The target was a Transcobalamin-like C-terminal domain-containing protein from Aspidochirotida, possibly a single domain of it: MATEDAVVLFTLEVVDLVHGGAPVTYNDVAVKGENLYHAMCQLEAKPGSNFTFQSLLTSYGHYITVINGLSKDDANDNYWTIRIGNLDHWAPVGVDEFYPKQGDKYIFAFTHIKGEHANTVKM

The starting design was an 80-residue minibinder: MSEEELLKKLDERLKRLKEKYKDRKPKILTQEEVFEAIERILEAAKKGSEAGLDAVEEIWVETHFKNPQFYRAVPILPLQ

Backbone model:
Amino acid sequence: MATEDAVVLFTLEVVDLVHGGAPVTYNDVAVKGENLYHAMCQLEAKPGSNFTFQSLLTSYGHYITVINGLSKDDANDNYWTIRIGNLDHWAPVGVDEFYPKQGDKYIFAFTHIKGEHANTVKM
Amino acid sequence: MSEEELLKKLDERLKRLKEKYKDRKPKILTQEEVFEAIERILEAAKKGSEAGLDAVEEIWVETHFKNPQFYRAVPILPLQ
């Protein structure tokens, strides 16, 4: 890791697309030369943030299972997803390979995900 | 095969693909593209676990989409 890494400031948004409600926004989340997972750990540790999360370490990196007390729900196929800039753009990498860029916005969106719903959505 | 064996096979395939295509940029997908990929995997999985794994590998090669929130959060792999 380079000792000259700059601090990056980004916006993290958390939204529940299954149950509704206003997004929760964390402005100016800071990270220096580290991935999104590390940034999330730092945000959780920050006094007063009220940001919490849980993850499972998998062969593909950390899989985020809970954010702000809202857990994935295998029975109803509700899961956390990562979007870049807006809800229509899905992040191609997980939190361990995801390096935030200055001024960007990233969204954790709790989403109903099932193959049959892809056809329903198109109708 | 068990879910653990399916995940091990997927892991082995993806590790080889990551090295083979290490200079390829992962593709940001639209929601429509993601759901279409899910349908391809589920349809292939009706033919068996190996066909499901082949479909996942094809989508990975096309997109380099390797987000655990995709592969673990969705019933992408067939269950025995």
């Amino acid at each position: 890791m380079a000792t000259e890494d700059a601090v990056v400031l980004f916006t993290l948004e958390v939204v529940d697309l299954v149950h509704g409600g206003a997004p929760v926004t964390y402005n100016d989340v800071a990270v220096k030369g580290e991935n999104l997972y590390h940034a999330m750990c730092q945000l959780e540790a920050k006094p007063g943030s009220n940001f919490t999360f849980q993850s499972l370490l998998t062969s593909y990196g950390h899989y985020i299972t809970v954010i702000n007390g809202l857990s994935k729900d295998d029975a109803n196929d509700n899961y956390w997803t990562i979007r870049i800039g807006n809800l229509d753009h899905w992040a191609p990498v997980g939190v361990d390979e995801f390096y935030p860029k200055q001024g960007d916005k990233y969204i954790f969106a709790f989403t109903h995900i099932k193959g049959e719903h892809a056809n329903t959505v198109k109708m | 095969m068990s879910e653990e064996e399916l995940l091990k096979k997927l892991d082995e395939r993806l590790k080889r693909l990551k090295e083979k295509y290490k200079d390829r940029k992962p593709k940001i997908l639209t929601q429509e593209e993601v759901f279409e990929a899910i349908e391809r995997i589920l349809e292939a999985a009706k033919k068996g676990s190996e066909a499901g794994l082949d479909a996942v590998e094809e989508i990975w090669v096309e997109t380099h989409f390797k987000n655990p929130q995709f592969y673990r959060a969705v019933p992408i792999l067939p269950l025995q």

The site took in the target's loop from D88 to G94, the neighbouring helical residue E97, and a stretch of strands and loops bearing Y60, Y63 and Y79. The binder met it with its first, second and fourth helices and with loop segments around positions 26 to 29 and 65 to 67. All structures and binding outcomes here are predictions, with no measured affinities behind them.

Trial 1 changed the binder's D to H at position 11, K to R at 27 and E to D at 32, and computed binding went far down. D11 had lain against the target's Y60 and made a backbone hydrogen bond with it, while the other two had little or no contact. The variant could not be placed reliably on the target, so the cause stayed unclear.

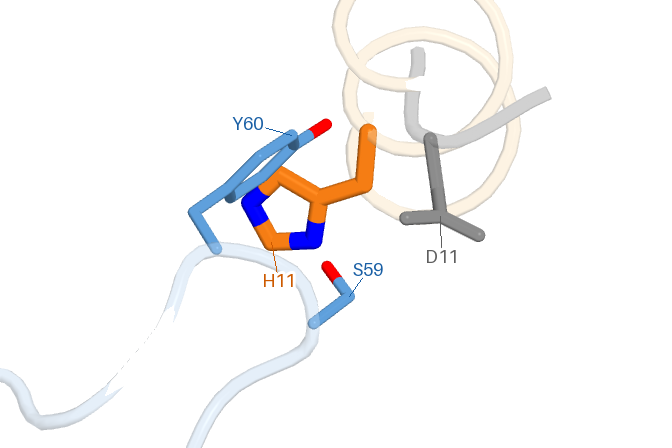
D to H at position 11 near the target's S59 and Y60, with the variant laid onto the earlier pose, the old side chain gray, the new one orange and target residues blue. These views use one predicted model apiece and draw its polar contacts as dashes; the discussion ignores those that don't recur across predictions.

Trial 2, K to M at position 66, ranked higher and became the best design so far. This loop lysine had formed a salt bridge with the target's E97 and rested on V93. Methionine gave up both, kept the backbone hydrogen bond to P92 and settled against Y60. A flexible, nonpolar side chain beside an aromatic ring may have been worth more than the charge pair.

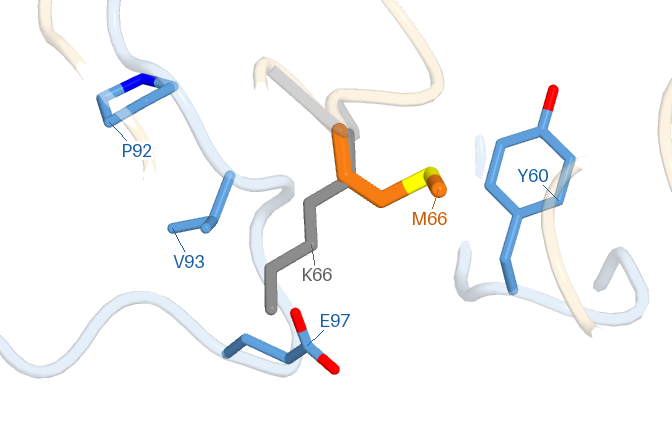
K to M at position 66, with the target's Y60, P92, V93 and E97.

In trial 3, F to R at position 65 and L to I at 79 sent computed binding down. F65 had covered the target's W90, A91 and P92, whereas arginine reached only P92 and V93. Position 79 made just a glancing contact either way. The lost aromatic packing was the likelier cause, though the substitutions were not separated.

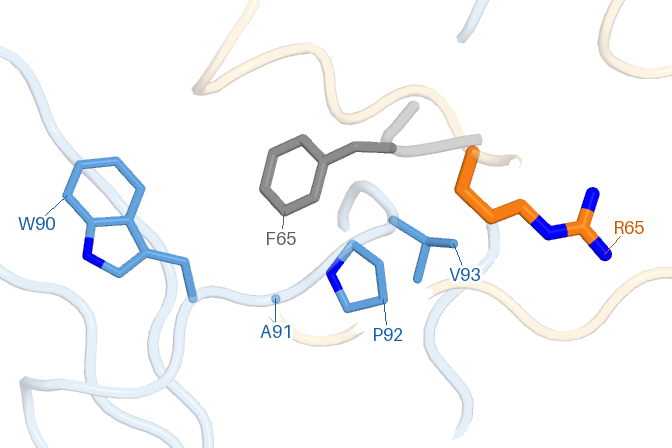
F to R at position 65, with the target's W90, A91, P92 and V93.

Trial 4 put V in place of L at position 77 and ranked lower. Neither residue in this loop position held a steady contact with the target, and the binder's Q31 even gained packing against the target's D88, so the contacts did not explain the drop.

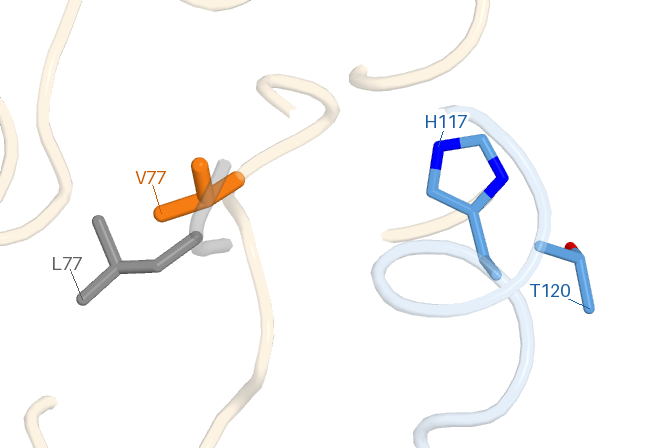
L to V at position 77, with the target's H117 and T120.

With K to S at position 15 in trial 5, computed binding went down. In the first helix, lysine had grazed the target's S59, and serine grazed S59 and Y60. Serine's weaker preference for helices offered one possible reason.

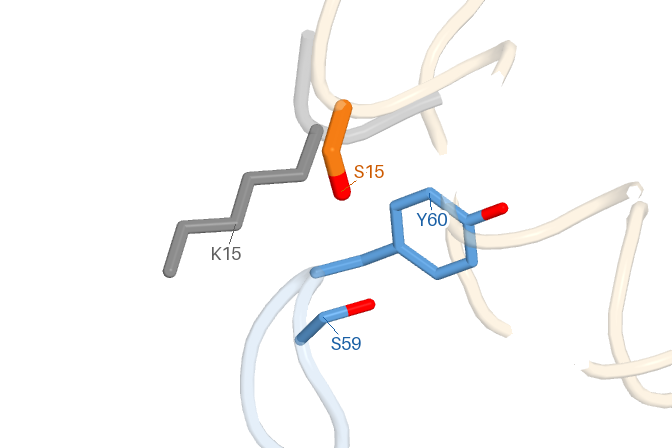
K to S at position 15, with the target's S59 and Y60.

Trial 6, K to F at position 27, ranked lower. Both side chains only brushed the target's P92 from this loop, so the ring found no new packing, and the contacts gave no clear reason for the loss.

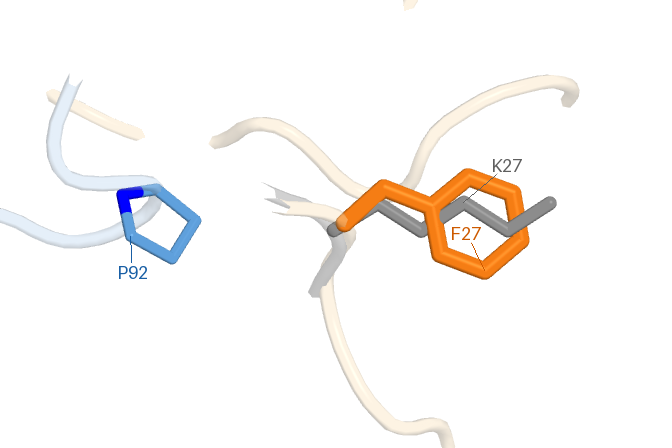
K to F at position 27, beside the target's P92.

Trial 7 combined E to D at position 12 with F to Y at 65, and computed binding went down. Tyrosine preserved the packing on the target's W90, A91 and P92 and added a hydrogen bond to the A91 backbone, while position 12 stayed out of steady contact. Burying a hydroxyl or putting aspartate in a helix might have cost more than that bond returned.

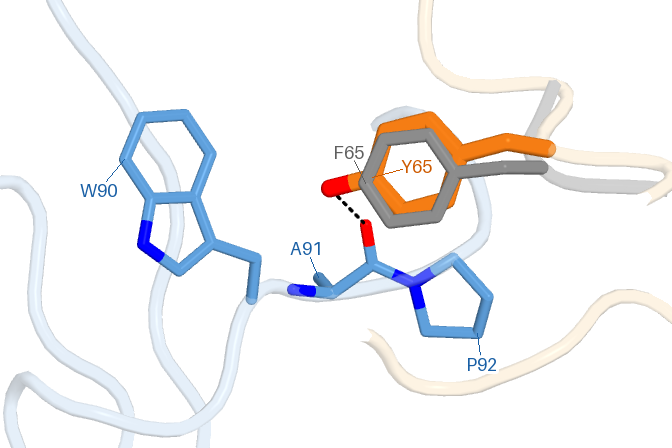
F to Y at position 65, with the target's W90, A91 and P92.

In trial 8, A to W at position 73 left computed binding about the same, and alanine was kept. From the fourth helix, tryptophan maintained the contact with the target's Y79 and extended to I113. There was evidently room for bulk, but bulk alone earned nothing.

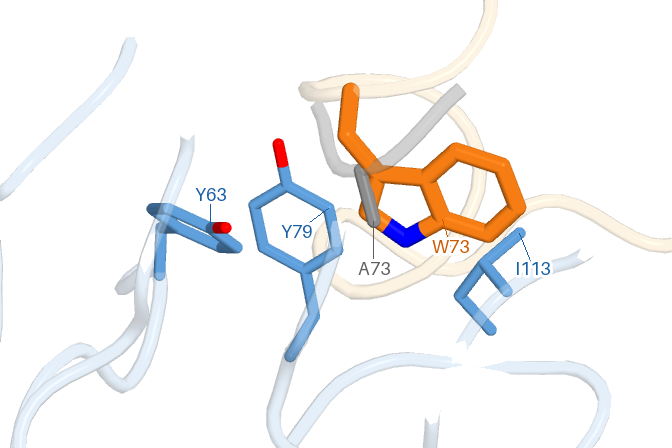
A to W at position 73, with the target's Y63, Y79 and I113.

Trial 9 changed Q to L at position 31, R to I at 72 and L to W at 79, and ranked far lower. No dependable pose emerged. Q31, in the second helix, had hydrogen-bonded to the target's R83, D88 and W90, and R72 had lain on Y63. Leucine cannot make side-chain hydrogen bonds, which made position 31 a suspect, though any of the three could have contributed.

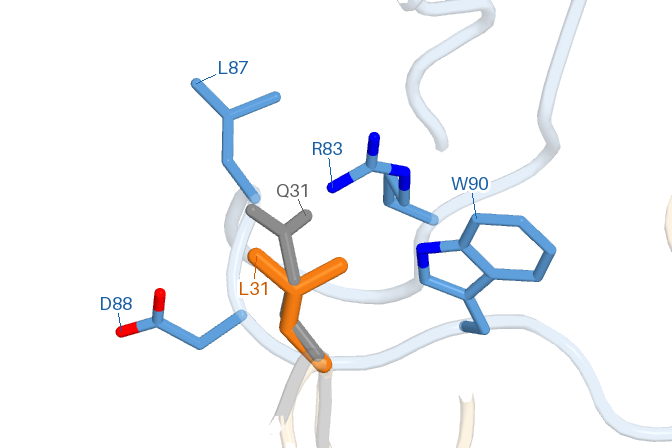
Q to L at position 31, with the target's R83, L87, D88 and W90.

Computed binding went down in trial 10, which brought P to R at position 68, A to G at 73 and L to V at 77. The pose shifted. Proline had fitted against the target's Y60, G61 and Y63, of which arginine kept only Y60, and glycine lost the contact with Y79. The fourth helix thus packed less extensively, although V77 had also been unfavorable by itself.

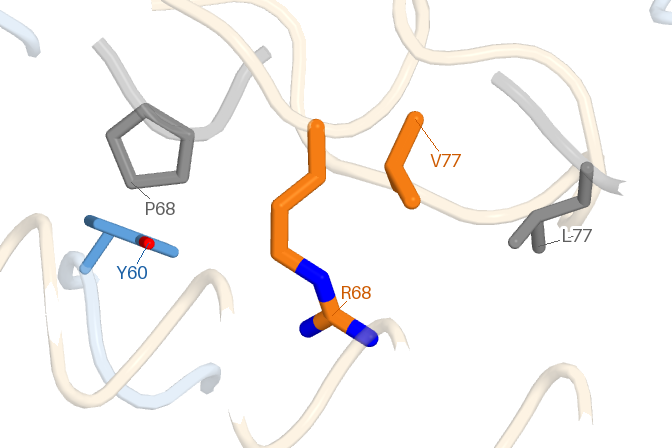
P to R at position 68 and L to V at 77, with the target's Y60 and the old binder laid onto the new pose.

Trial 11, with L to I at position 14, F to I at 65 and A to F at 73, ranked lower. I14 lost leucine's hold on the target's Y60, and I65 retained only P92. F73 reached Y79 and I113, as tryptophan had without effect, so the two packing losses seemed the better explanation.

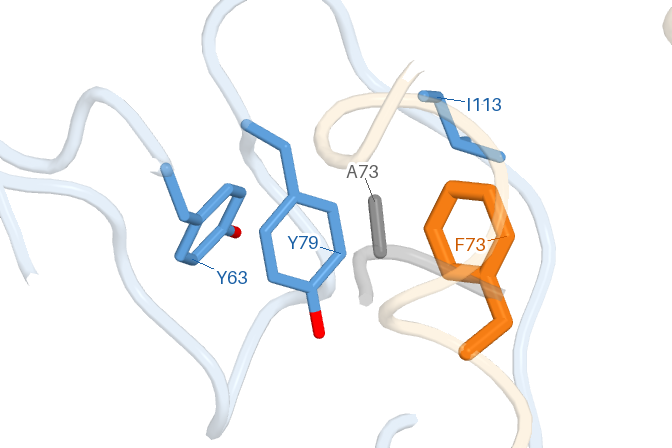
A to F at position 73, with the target's Y63, Y79 and I113.

Trial 12 changed K to S at position 27, A to Q at 73 and P to R at 78, and computed binding went far up. Q73 lay against the target's Y63 and Y79 and hydrogen-bonded to the W80 backbone. In the following loop, proline had rested on the target's M123, whereas R78 formed salt bridges with D74 and D77 and hydrogen bonds to Y79 and the D74 backbone. S27 still only skimmed P92. Matching exposed backbone and an acidic patch with polar partners probably drove the gain, though no single substitution could be credited. All three went into the best design so far.

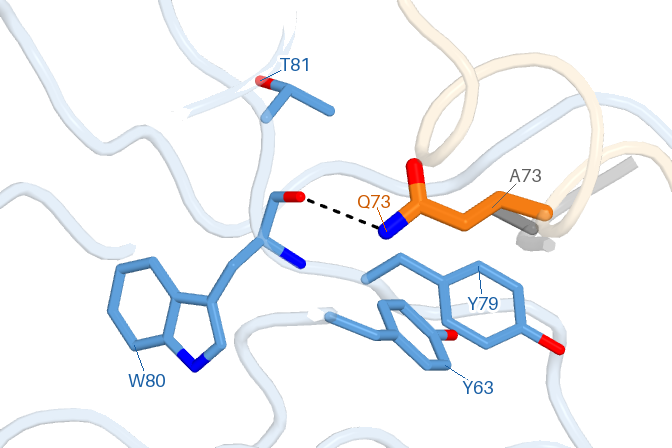
A to Q at position 73, with the target's Y63, Y79, W80 and T81.

In trial 13, P to G at position 26 and E to D at 39 ranked far lower. P26 had nestled against the target's P92 and V93, but glycine hardly reached P92 and would also be expected to loosen the loop. D39, in the second helix, only grazed G115, making the missing proline the more plausible cause.

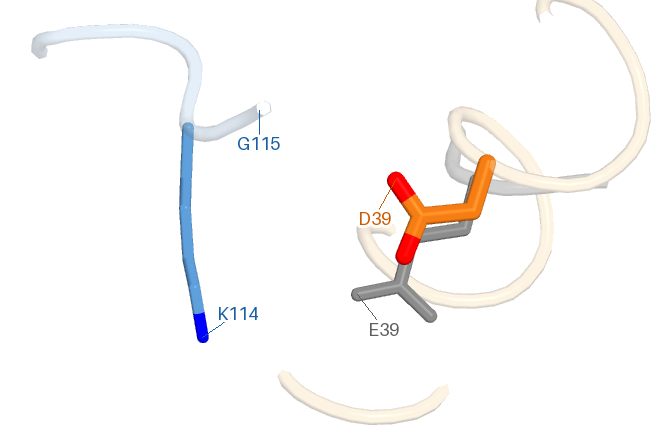
E to D at position 39, with the target's K114 and G115.

Trial 14 paired P to L at position 26 with F to A at 65, and computed binding went far down. Leucine maintained the contacts with the target's P92 and V93, though without proline's rigidity. Alanine left W90 and A91 and scarcely met P92, the more visible loss.

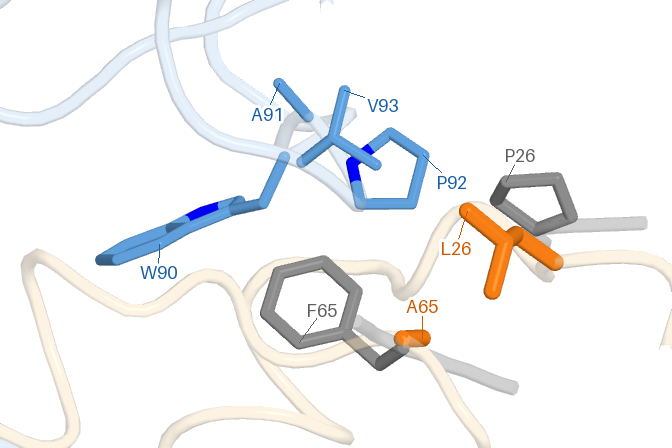
P to L at position 26 and F to A at 65, with the target's W90, A91, P92 and V93.

Trial 15 made I to L at position 38, F to L at 65 and R to K at 78, and ranked far lower. Position 38 stayed in faint contact with the target's I113, but L65 held only P92. K78 kept the hydrogen bonds and the D77 salt bridge while losing the bridge to D74. These chemically conservative changes apparently lacked the breadth of the phenyl ring and the guanidinium group.

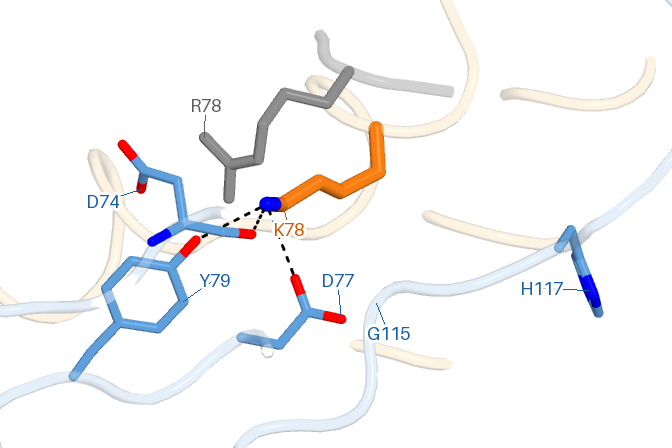
R to K at position 78, with the target's D74, D77, Y79, G115 and H117.

For P to V at position 26 and L to R at 29, in trial 16, computed binding went far down. V26 lost the target's V93, while R29 preserved the backbone pairing with W90. The pose moved, and the binder's I28 and F65 came off the target's P92 and A91 respectively, suggesting that this loop helped position its neighbours.

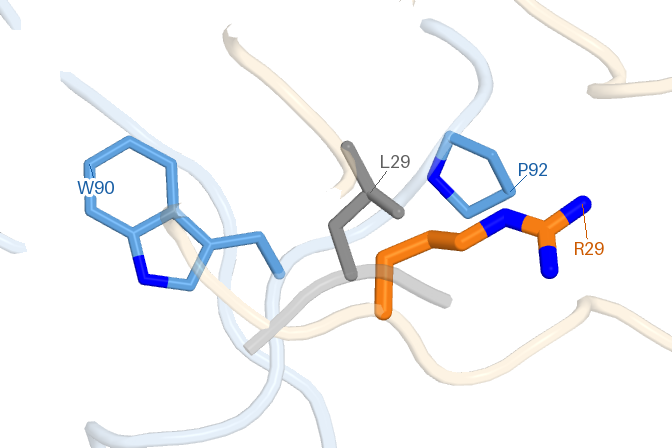
L to R at position 29, with the target's W90 and P92.

Trial 17, N to M at position 67 with R to V at 72, ranked far lower. Asparagine had hydrogen-bonded to the backbone of the target's A91 and V93, and methionine traded those bonds for packing on I82. V72 kept Y60 but lost Y63. In the shifted pose, the binder's Q69 also lost its bonds to the target's I64 and W80 backbone, so nonpolar contact seemed a poor replacement for this network.

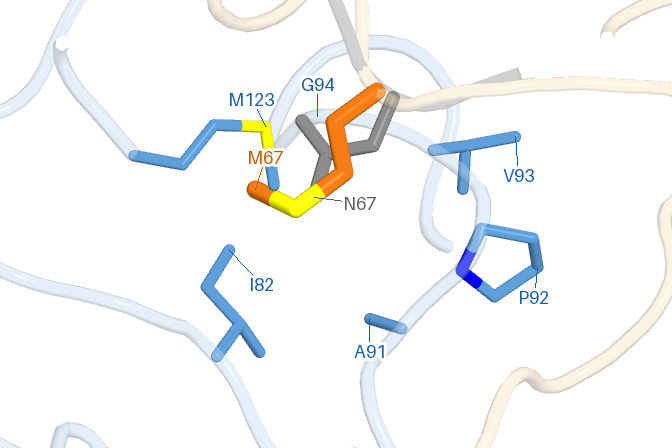
N to M at position 67, with the target's I82, A91, P92, V93, G94 and M123.

Trial 18 changed K to I at position 18, P to W at 26 and N to H at 67, and computed binding went far down. I18 lost lysine's salt bridge with the target's E97 and its hydrogen bond to the Y60 backbone. W26 kept only P92, and H67 made none of asparagine's hydrogen bonds. The pose shifted and the binder's F65 left the target's W90 and A91, too many losses to blame on one substitution.

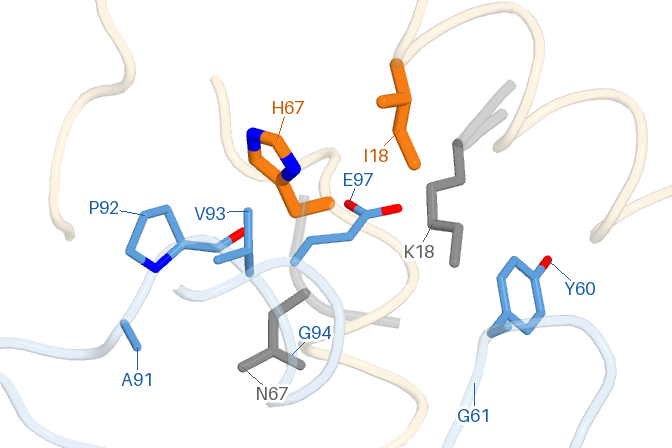
N to H at position 67 and K to I at 18, with the target's Y60, G61, A91, P92, V93, G94 and E97.

Trial 19, E to D at position 39 and L to N at 79, ranked higher, and both were kept. D39 had no steady contact, and N79 just brushed the target's K114. Elsewhere the binder's D11 and Q69 gained packing on the target's T58 and I64 respectively, but the contacts did not clearly explain the gain. D39's presence here strengthened the case against glycine in trial 13.

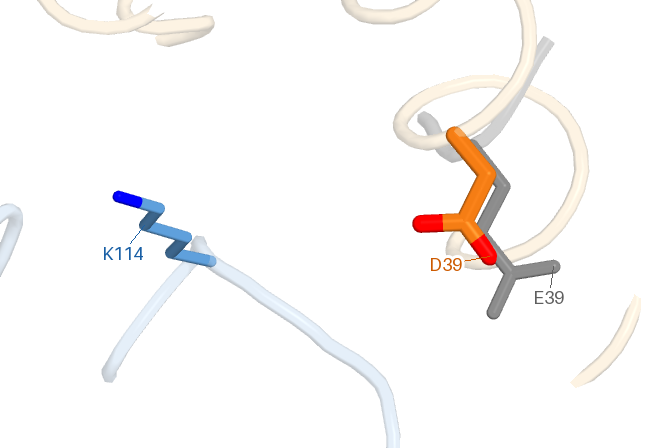
E to D at position 39, with the target's K114.

That variant was the best overall. It carried S27, D39, M66, Q73, R78 and N79, had a confidently predicted interface and ranked far higher than the start.

Its sequence was: MSEEELLKKLDERLKRLKEKYKDRKPSILTQEEVFEAIDRILEAAKKGSEAGLDAVEEIWVETHFMNPQFYRQVPILRNQ

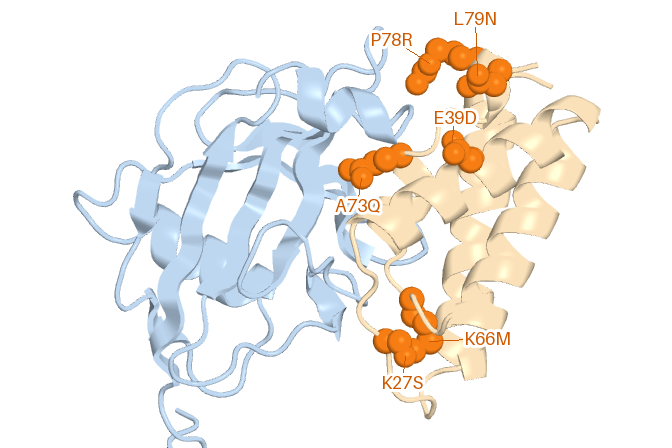
The final complex, with the target pale blue, the binder pale orange and side chains that differ from the start as orange spheres.

The predictions favor a binder that grips the target's W90 to V93 loop with proline at position 26, phenylalanine at 65 and asparagine at 67, supported by backbone pairing from 29 and 66. They favor methionine over lysine at 66, and packing around the target's Y60 and Y63 from L14, P68 and R72. Polar side chains do best where they have specific partners: K18 with the target's E97, Q31 with R83 and W90, Q69 and Q73 with strand backbone, and R78 with the acidic D74 and D77 patch. Most of these preferences rest on combined substitutions, so their individual weights are uncertain. The changes to avoid are replacing P26 or F65, trading hydrogen-bonding side chains for hydrophobic ones, and adding aromatic bulk at 27 or 73 in the expectation that size alone will help.